Side-chain edits at a nanobody interface with an LprI-like domain

The surface covered by the binder was a largely helical face of an Acetobacter protein containing a lysozyme inhibitor LprI-like N-terminal domain. It offered aromatic rings interspersed with polar and acidic side chains. The binder was a nanobody of 123 residues.

Target sequence: MVTKAFALTLVATLLTLPAYAYAQHMNDPNTPCRGVGPESKFTHCLYNAAQNADTHLQQTFQNIQGKIHGSDLENFQKMEKMWVLYKNSFCDAEYALYDGGSGGPSAHFACLEALTRHHEDELKTAYGRYLD

Starting binder sequence: EVQLLESGGGEVQPGGSLRLSCAASGFTFRSSQMSWYRQAPGKQREWVSTIVYNGSTEYAESVKGRFTISRDNAKNTLYLQMSSLRAEDTAVYYCAKLKGFGSVENEEDYDYWGQGTLVTVKP

A model of the two together, with the target as the first chain:
Amino acid sequence: MVTKAFALTLVATLLTLPAYAYAQHMNDPNTPCRGVGPESKFTHCLYNAAQNADTHLQQTFQNIQGKIHGSDLENFQKMEKMWVLYKNSFCDAEYALYDGGSGGPSAHFACLEALTRHHEDELKTAYGRYLD
Amino acid sequence: EVQLLESGGGEVQPGGSLRLSCAASGFTFRSSQMSWYRQAPGKQREWVSTIVYNGSTEYAESVKGRFTISRDNAKNTLYLQMSSLRAEDTAVYYCAKLKGFGSVENEEDYDYWGQGTLVTVKP
């Protein structure tokens, strides 16, 4: 009897992202307010978190804006205007996918918080030389 | 396209009442903070009232107790019930959407404005 021995061991790594990792920003483990009590308190916690992210972004934006000039300033201001439109459109689109569910306003605020926090990180990366 | 369309303005006698409406479209109304502003002839636009996404309300001192802001999320409509109207309430009334989370009294923190509706309180 002749047996072919293939030493080919294929380890199928099933470490794929769970399907729920793509659902909404509200379900992202990095979303603030996780574990906060009743839905109304969770929603208001996210509302405040989005407000805080906006405040932090505006401070970073103002710091950079005060230190650049000419065409660099014009490009920076144009970029920010376009980003605001993007954020609003994106979060409205994500919200519409789940409108009428228990996610409601909390899903929208979670989206706004996440995009605002990510945008501030991008500003710090691109314009870090103007920040202390 | 975002639209804010005010209606319900008109002429009233002192002590009278009016209800203003603002039909909203093109954004997520139920999660938005909405305000009424007004501009009297020759004056700067001034804040009147704000309603938060959860129904919490704030009023300028000049209208507190006389005006009531409300919202109907099913109809995407903002309201201002005005009572005990005075001559100084004569103005164009504007519906406005707060940009995000800024100060309700800072006009630069609003990204969309209606065209306005005129309220005239006769002398």

Every structure and every change in binding described here was predicted by computation, and none was measured. Residues are numbered sequentially along each chain, without an antibody numbering scheme.

At the start, all three binding loops touched the target. In CDR1, Thr28, Arg30 and Ser31 covered target Asp92, Tyr95, Asp99, Pro105, His108 and Phe109, while Gln33 rested on target Tyr47. Tyr53 of CDR2 lay against target Thr43, His44, Tyr47, Pro105 and Phe109, and Phe101 of CDR3 met target Tyr47, Ala50 and Gln51. Each trial edited the baseline, meaning the best binder so far, and was compared with it.

1. Tyr53Glu + Asp111Glu made predicted binding much weaker. Binder Tyr53 had hydrogen-bonded to target His44 and packed among its neighbours, whereas Asp111 in CDR3 had only grazed target Asn88. The variant could not be placed reliably on the target. Trading a well-packed ring for a charge was the likelier cause, although the edits were not separated.

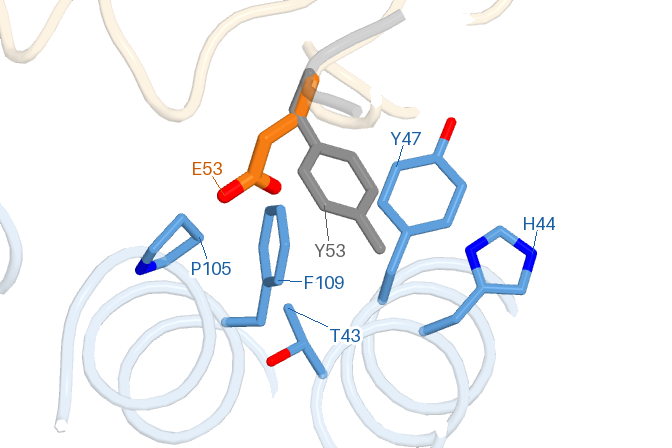
Tyr53Glu is overlaid on the baseline pose, with the old side chain gray, the new one orange, and target Thr43, His44, Tyr47, Pro105 and Phe109 blue. Throughout, dashed lines are the polar contacts of just the one model drawn; the text follows the consensus of the predictions, so the two can differ.

2. With Ser31Gln + Gln33Leu, predicted binding was much weaker. Binder Ser31 had fitted against target Pro105, His108 and Phe109, hydrogen-bonding to the histidine, and Gln33 had leaned on target Tyr47. No dependable binding arrangement emerged. Glutamine may have been too long for the serine's niche, and leucine removed a polar group beside the tyrosine.

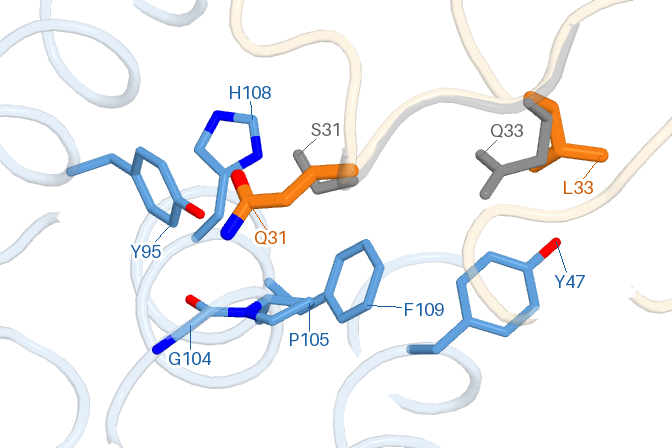
Ser31Gln + Gln33Leu is overlaid on the baseline pose near target Tyr47, Pro105, His108 and Phe109.

3. Thr28Lys + Tyr53Ile gave far weaker predicted binding. Binder Thr28 had hydrogen-bonded to target Asp92 and lain against Tyr95 and His108. The variant's position was uncertain, so its contacts could not be read. Lysine lacks threonine's short-reach hydroxyl and isoleucine lacks tyrosine's ring and hydroxyl, so either edit could have contributed.

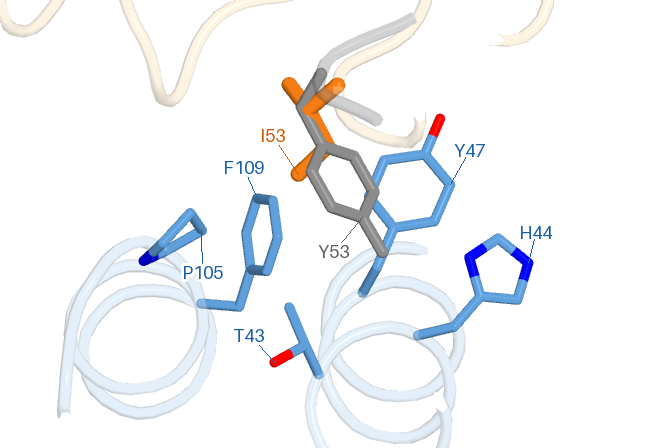
Tyr53Ile is superimposed on the baseline pose among target Thr43, His44, Tyr47, Pro105 and Phe109.

4. After Ser31Thr + Gly100Leu, predicted binding was much stronger, and both edits entered the baseline. Binder Thr31 kept the serine's contacts, including the hydrogen bond to target His108. In CDR3, Gly100 had made no lasting contact, but Leu100 packed against target Tyr47, Ala50, Gln51 and Leu112, and its backbone hydrogen-bonded to Gln51. Elsewhere, binder Arg30 gained contact with target Pro105 and hydrogen bonds to the backbone of target Gly100 and Gly101. Binder Tyr53 left target Pro105, and binder Phe101 gave up target Tyr47 and Ala50. Burial of the leucine plausibly explained much of the gain, though threonine's added methyl group may also have helped.

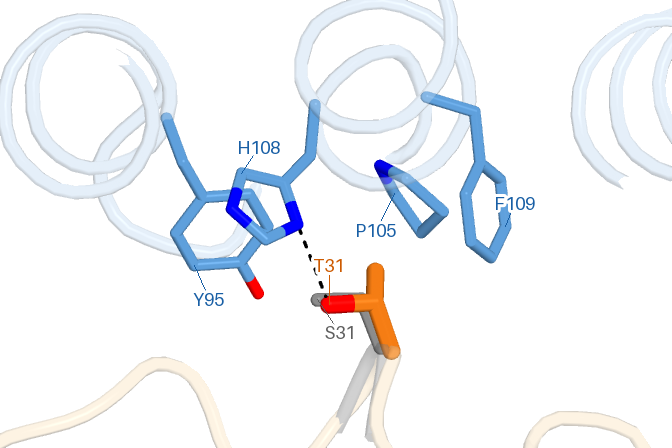
Ser31Thr is shown with target Tyr95, Pro105, His108 and Phe109.

5. Thr28Gly + Arg30Lys weakened predicted binding greatly. Binder Thr28 had bonded to target Asp92, and binder Arg30 to target Tyr95 and the backbone of target Gly100 and Gly101. The edited binder had no trustworthy placement. Glycine removed a side chain and perhaps loosened CDR1, while lysine kept the charge but lacked arginine's broad array of hydrogen-bond donors.

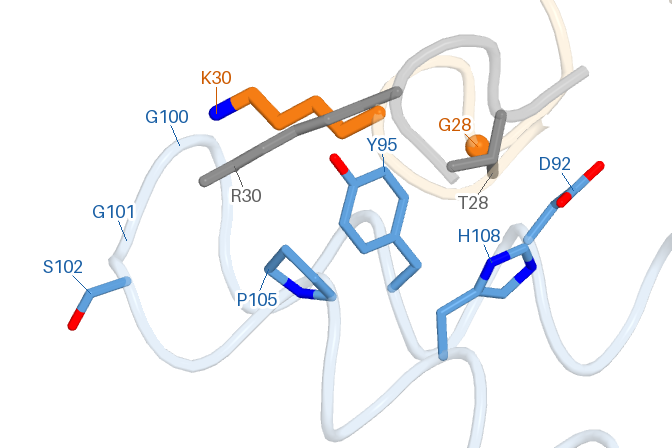
Thr28Gly + Arg30Lys appears beside target Asp92, Tyr95, Gly100, Gly101, Pro105 and His108.

6. The single edit Phe101Val made predicted binding stronger and was carried forward. In the baseline, binder Phe101 had lain against target Asp54 and Thr55, with a backbone hydrogen bond to Asp54. Val101 packed against target Gln51 and Asp54 without that bond, and binder Leu100 lost touch with target Leu112. These contacts did not readily explain the gain. Possibly a smaller side chain suited this polar edge once leucine occupied the neighbouring patch.

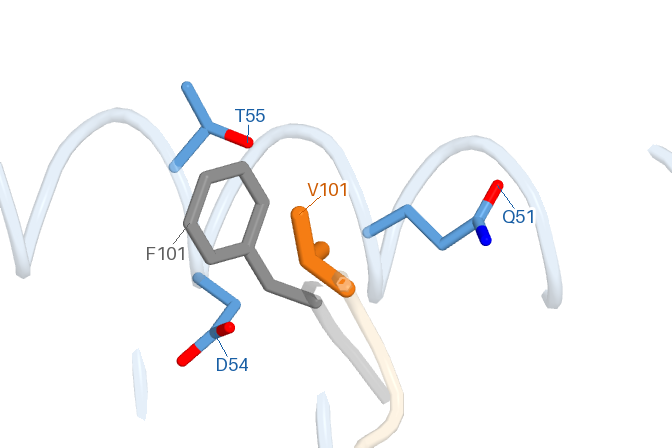
Phe101Val is shown with target Gln51, Asp54 and Thr55.

7. For Arg30Gly + Leu100Val, predicted binding was much weaker. Binder Arg30 had supplied packing and hydrogen bonds around target Tyr95, and Leu100 had covered target Tyr47, Ala50 and Gln51. No reliable complex was obtained. Glycine could not replace the arginine's side-chain contacts, and valine may have been too short to reach the leucine's patch.

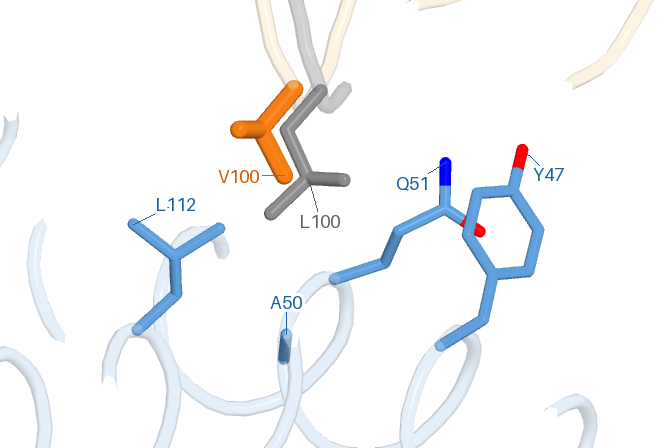
Leu100Val is drawn against target Tyr47, Ala50, Gln51 and Leu112.

8. Asn54Asp + Leu100Asp left predicted binding far weaker. Binder position 54, in CDR2, only brushed target His44 before and after. Binder Asp100 kept the backbone hydrogen bond to target Gln51 and formed a salt bridge with Lys87, but it lost the leucine's packing and sat against the like-charged target Asp54. Binder Arg30 also lost its hydrogen bonds. Repulsion and lost nonpolar contact probably outweighed the new salt bridge.

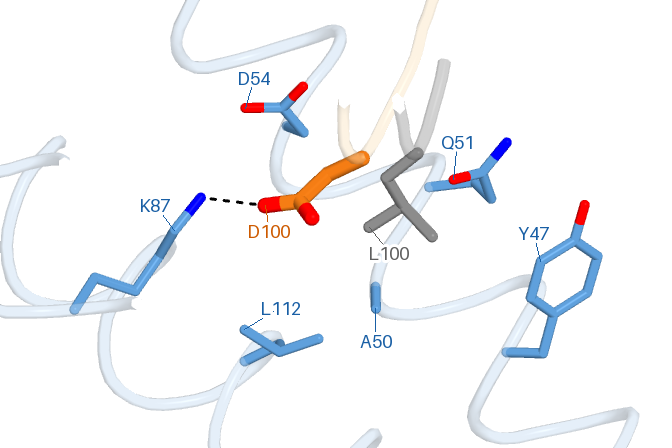
Leu100Asp is shown among target Tyr47, Ala50, Gln51, Asp54 and Lys87.

9. With Thr28Met alone, predicted binding was weaker. Binder Met28 still lay against target Tyr95 and His108 and touched Asp92, but the hydrogen bond to Asp92 was gone. This isolated edit suggested that a hydroxyl facing the carboxylate was worth more than added nonpolar bulk.

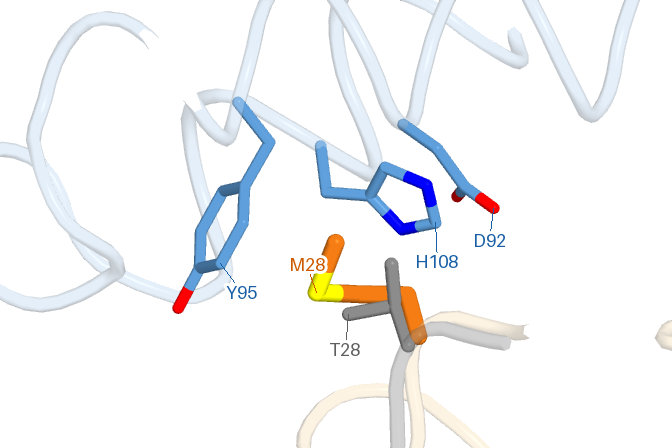
Thr28Met appears with target Asp92, Tyr95 and His108.

10. Tyr53Ile on its own produced much weaker predicted binding. Binder Tyr53 had packed against target Thr43, His44, Tyr47 and Phe109, hydrogen-bonding to both the side chain and backbone of His44. Isoleucine left the binder without a credible position, presumably because it could supply neither the flat ring nor the hydroxyl. This edit could therefore have been enough to cause the loss in trial 3.

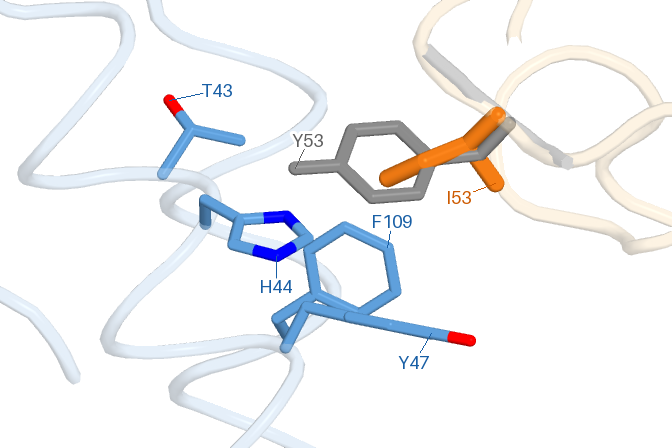
Tyr53Ile is overlaid on the baseline pose beside target Thr43, His44, Tyr47 and Phe109.

11. Thr31Gln + Tyr53Phe sharply weakened predicted binding. Binder Thr31 and Tyr53 had hydrogen-bonded to target His108 and His44 respectively, and the variant could not be positioned with confidence. Phenylalanine kept the ring but dropped the hydroxyl. Because glutamine may have crowded position 31, as in trial 2, the value of that hydroxyl alone remained unresolved.

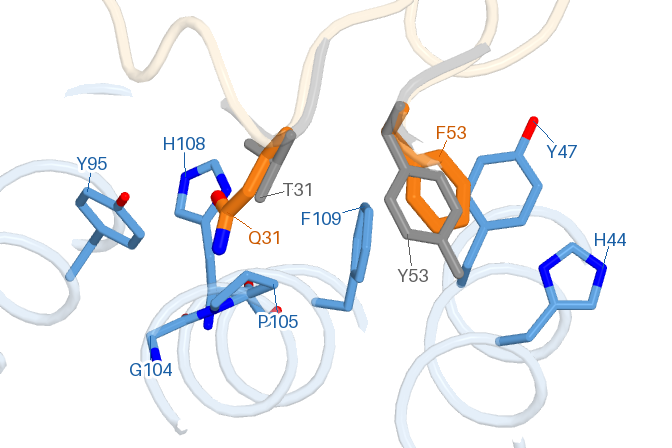
Thr31Gln + Tyr53Phe is superimposed on the baseline pose near target His44, Tyr47, Pro105, His108 and Phe109.

12. Gln33Asn + Tyr112Leu yielded stronger predicted binding, and the pair joined the baseline. Where binder Gln33 had rested on target Tyr47, the shorter Asn33 hydrogen-bonded to it. Binder position 112, in CDR3, made no persistent target contact with either residue. The gain came even though binder Arg30 lost its hydrogen bonds to target Tyr95, Gly100 and Gly101. A better-placed amide was a plausible reason, but an indirect effect of binder Leu112 could not be excluded.

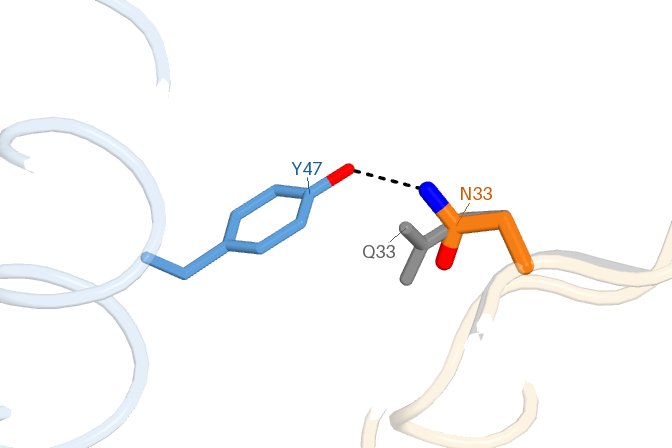
Gln33Asn is shown next to target Tyr47.

13. Following Phe27Lys + Arg30Leu, predicted binding was much weaker. Binder position 27, in CDR1, stayed peripheral, grazing target Tyr95 and Ala96 instead of Asp92. Binder Arg30 had packed against target Tyr95 and Pro105, whereas Leu30 scarcely reached Tyr95. Binder Thr28 also lost its hydrogen bond to target Asp92, suggesting that the edits disturbed the seating of the loop.

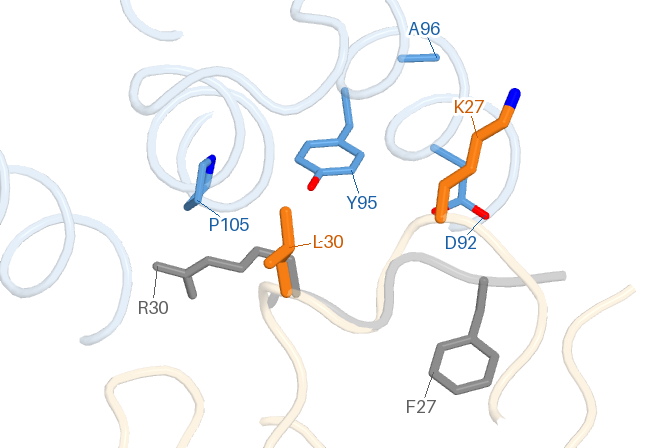
Phe27Lys + Arg30Leu is drawn with target Asp92, Tyr95, Ala96 and Pro105.

14. Arg30Met + Asn33Val made predicted binding far weaker. Binder Met30 preserved the packing against target Tyr95 and Pro105, but Val33 made only glancing contact with target Tyr47 and lost the hydrogen bond. That loss was the clearest change, although removing a positive charge near the target's acidic residues may also have mattered.

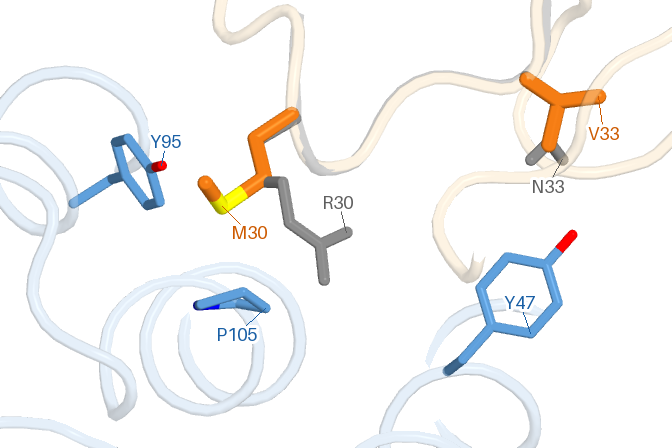
Arg30Met + Asn33Val appears beside target Tyr47, Tyr95 and Pro105.

15. With Leu100Glu + Gly102Val, predicted binding was much weaker. Binder Leu100 had covered target Tyr47, Ala50 and Gln51, while Gly102 in CDR3 had no stable contact. The variant's placement was unreliable. Glutamate, like aspartate, probably suited the leucine's patch poorly, and valine may have restricted a loop shape that glycine allowed.

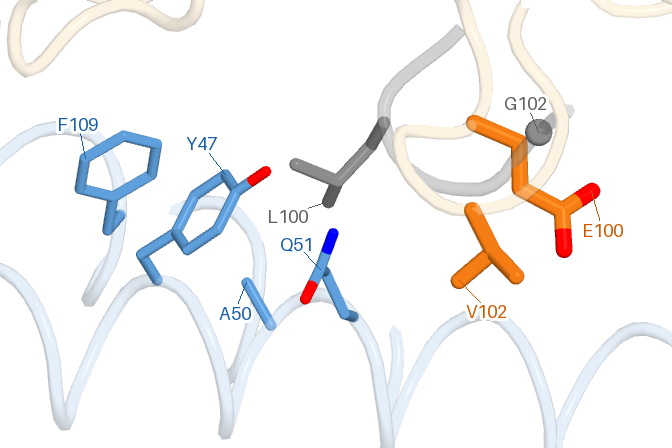
Leu100Glu + Gly102Val is overlaid on the baseline pose near target Tyr47, Ala50, Gln51 and Phe109.

The best design overall was that of trial 12, which carried Ser31Thr + Gln33Asn + Gly100Leu + Phe101Val + Tyr112Leu. Its predicted binding was much stronger than that of the start, and its interface was modelled with confidence.

Final binder sequence: EVQLLESGGGEVQPGGSLRLSCAASGFTFRTSNMSWYRQAPGKQREWVSTIVYNGSTEYAESVKGRFTISRDNAKNTLYLQMSSLRAEDTAVYYCAKLKLVGSVENEEDYDLWGQGTLVTVKP

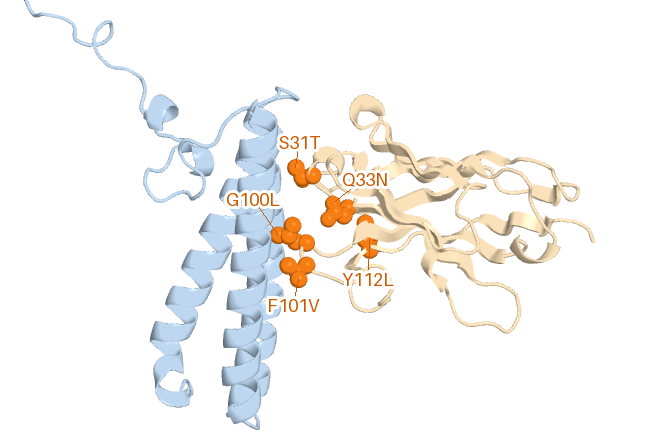
The whole final complex is shown with the target pale blue, the binder pale orange, and side chains that differ from the start as orange spheres.

Taken together, the predictions favored an interface shared among all three loops. In CDR1, they favored compact hydrogen-bonding side chains: Thr28 facing target Asp92, Thr31 facing target His108, and Asn33 facing target Tyr47. They also favored the long Arg30 lying across target Tyr95 and Pro105. In CDR2, they favored Tyr53, packed among the target's rings and bonded to His44. In CDR3, they favored the nonpolar Leu100 over target Tyr47, Ala50 and Gln51, with the small Val101 beside it. Single edits supported the choices at binder positions 28, 53 and 101, while the others rested on paired edits.

The predictions argued most directly against giving up the hydroxyl at binder position 28 or the tyrosine at 53. With less certainty about each edit's share, they also disfavored replacing Arg30, placing glutamine at 31, making 33 nonpolar, and putting valine or an acidic side chain at 100.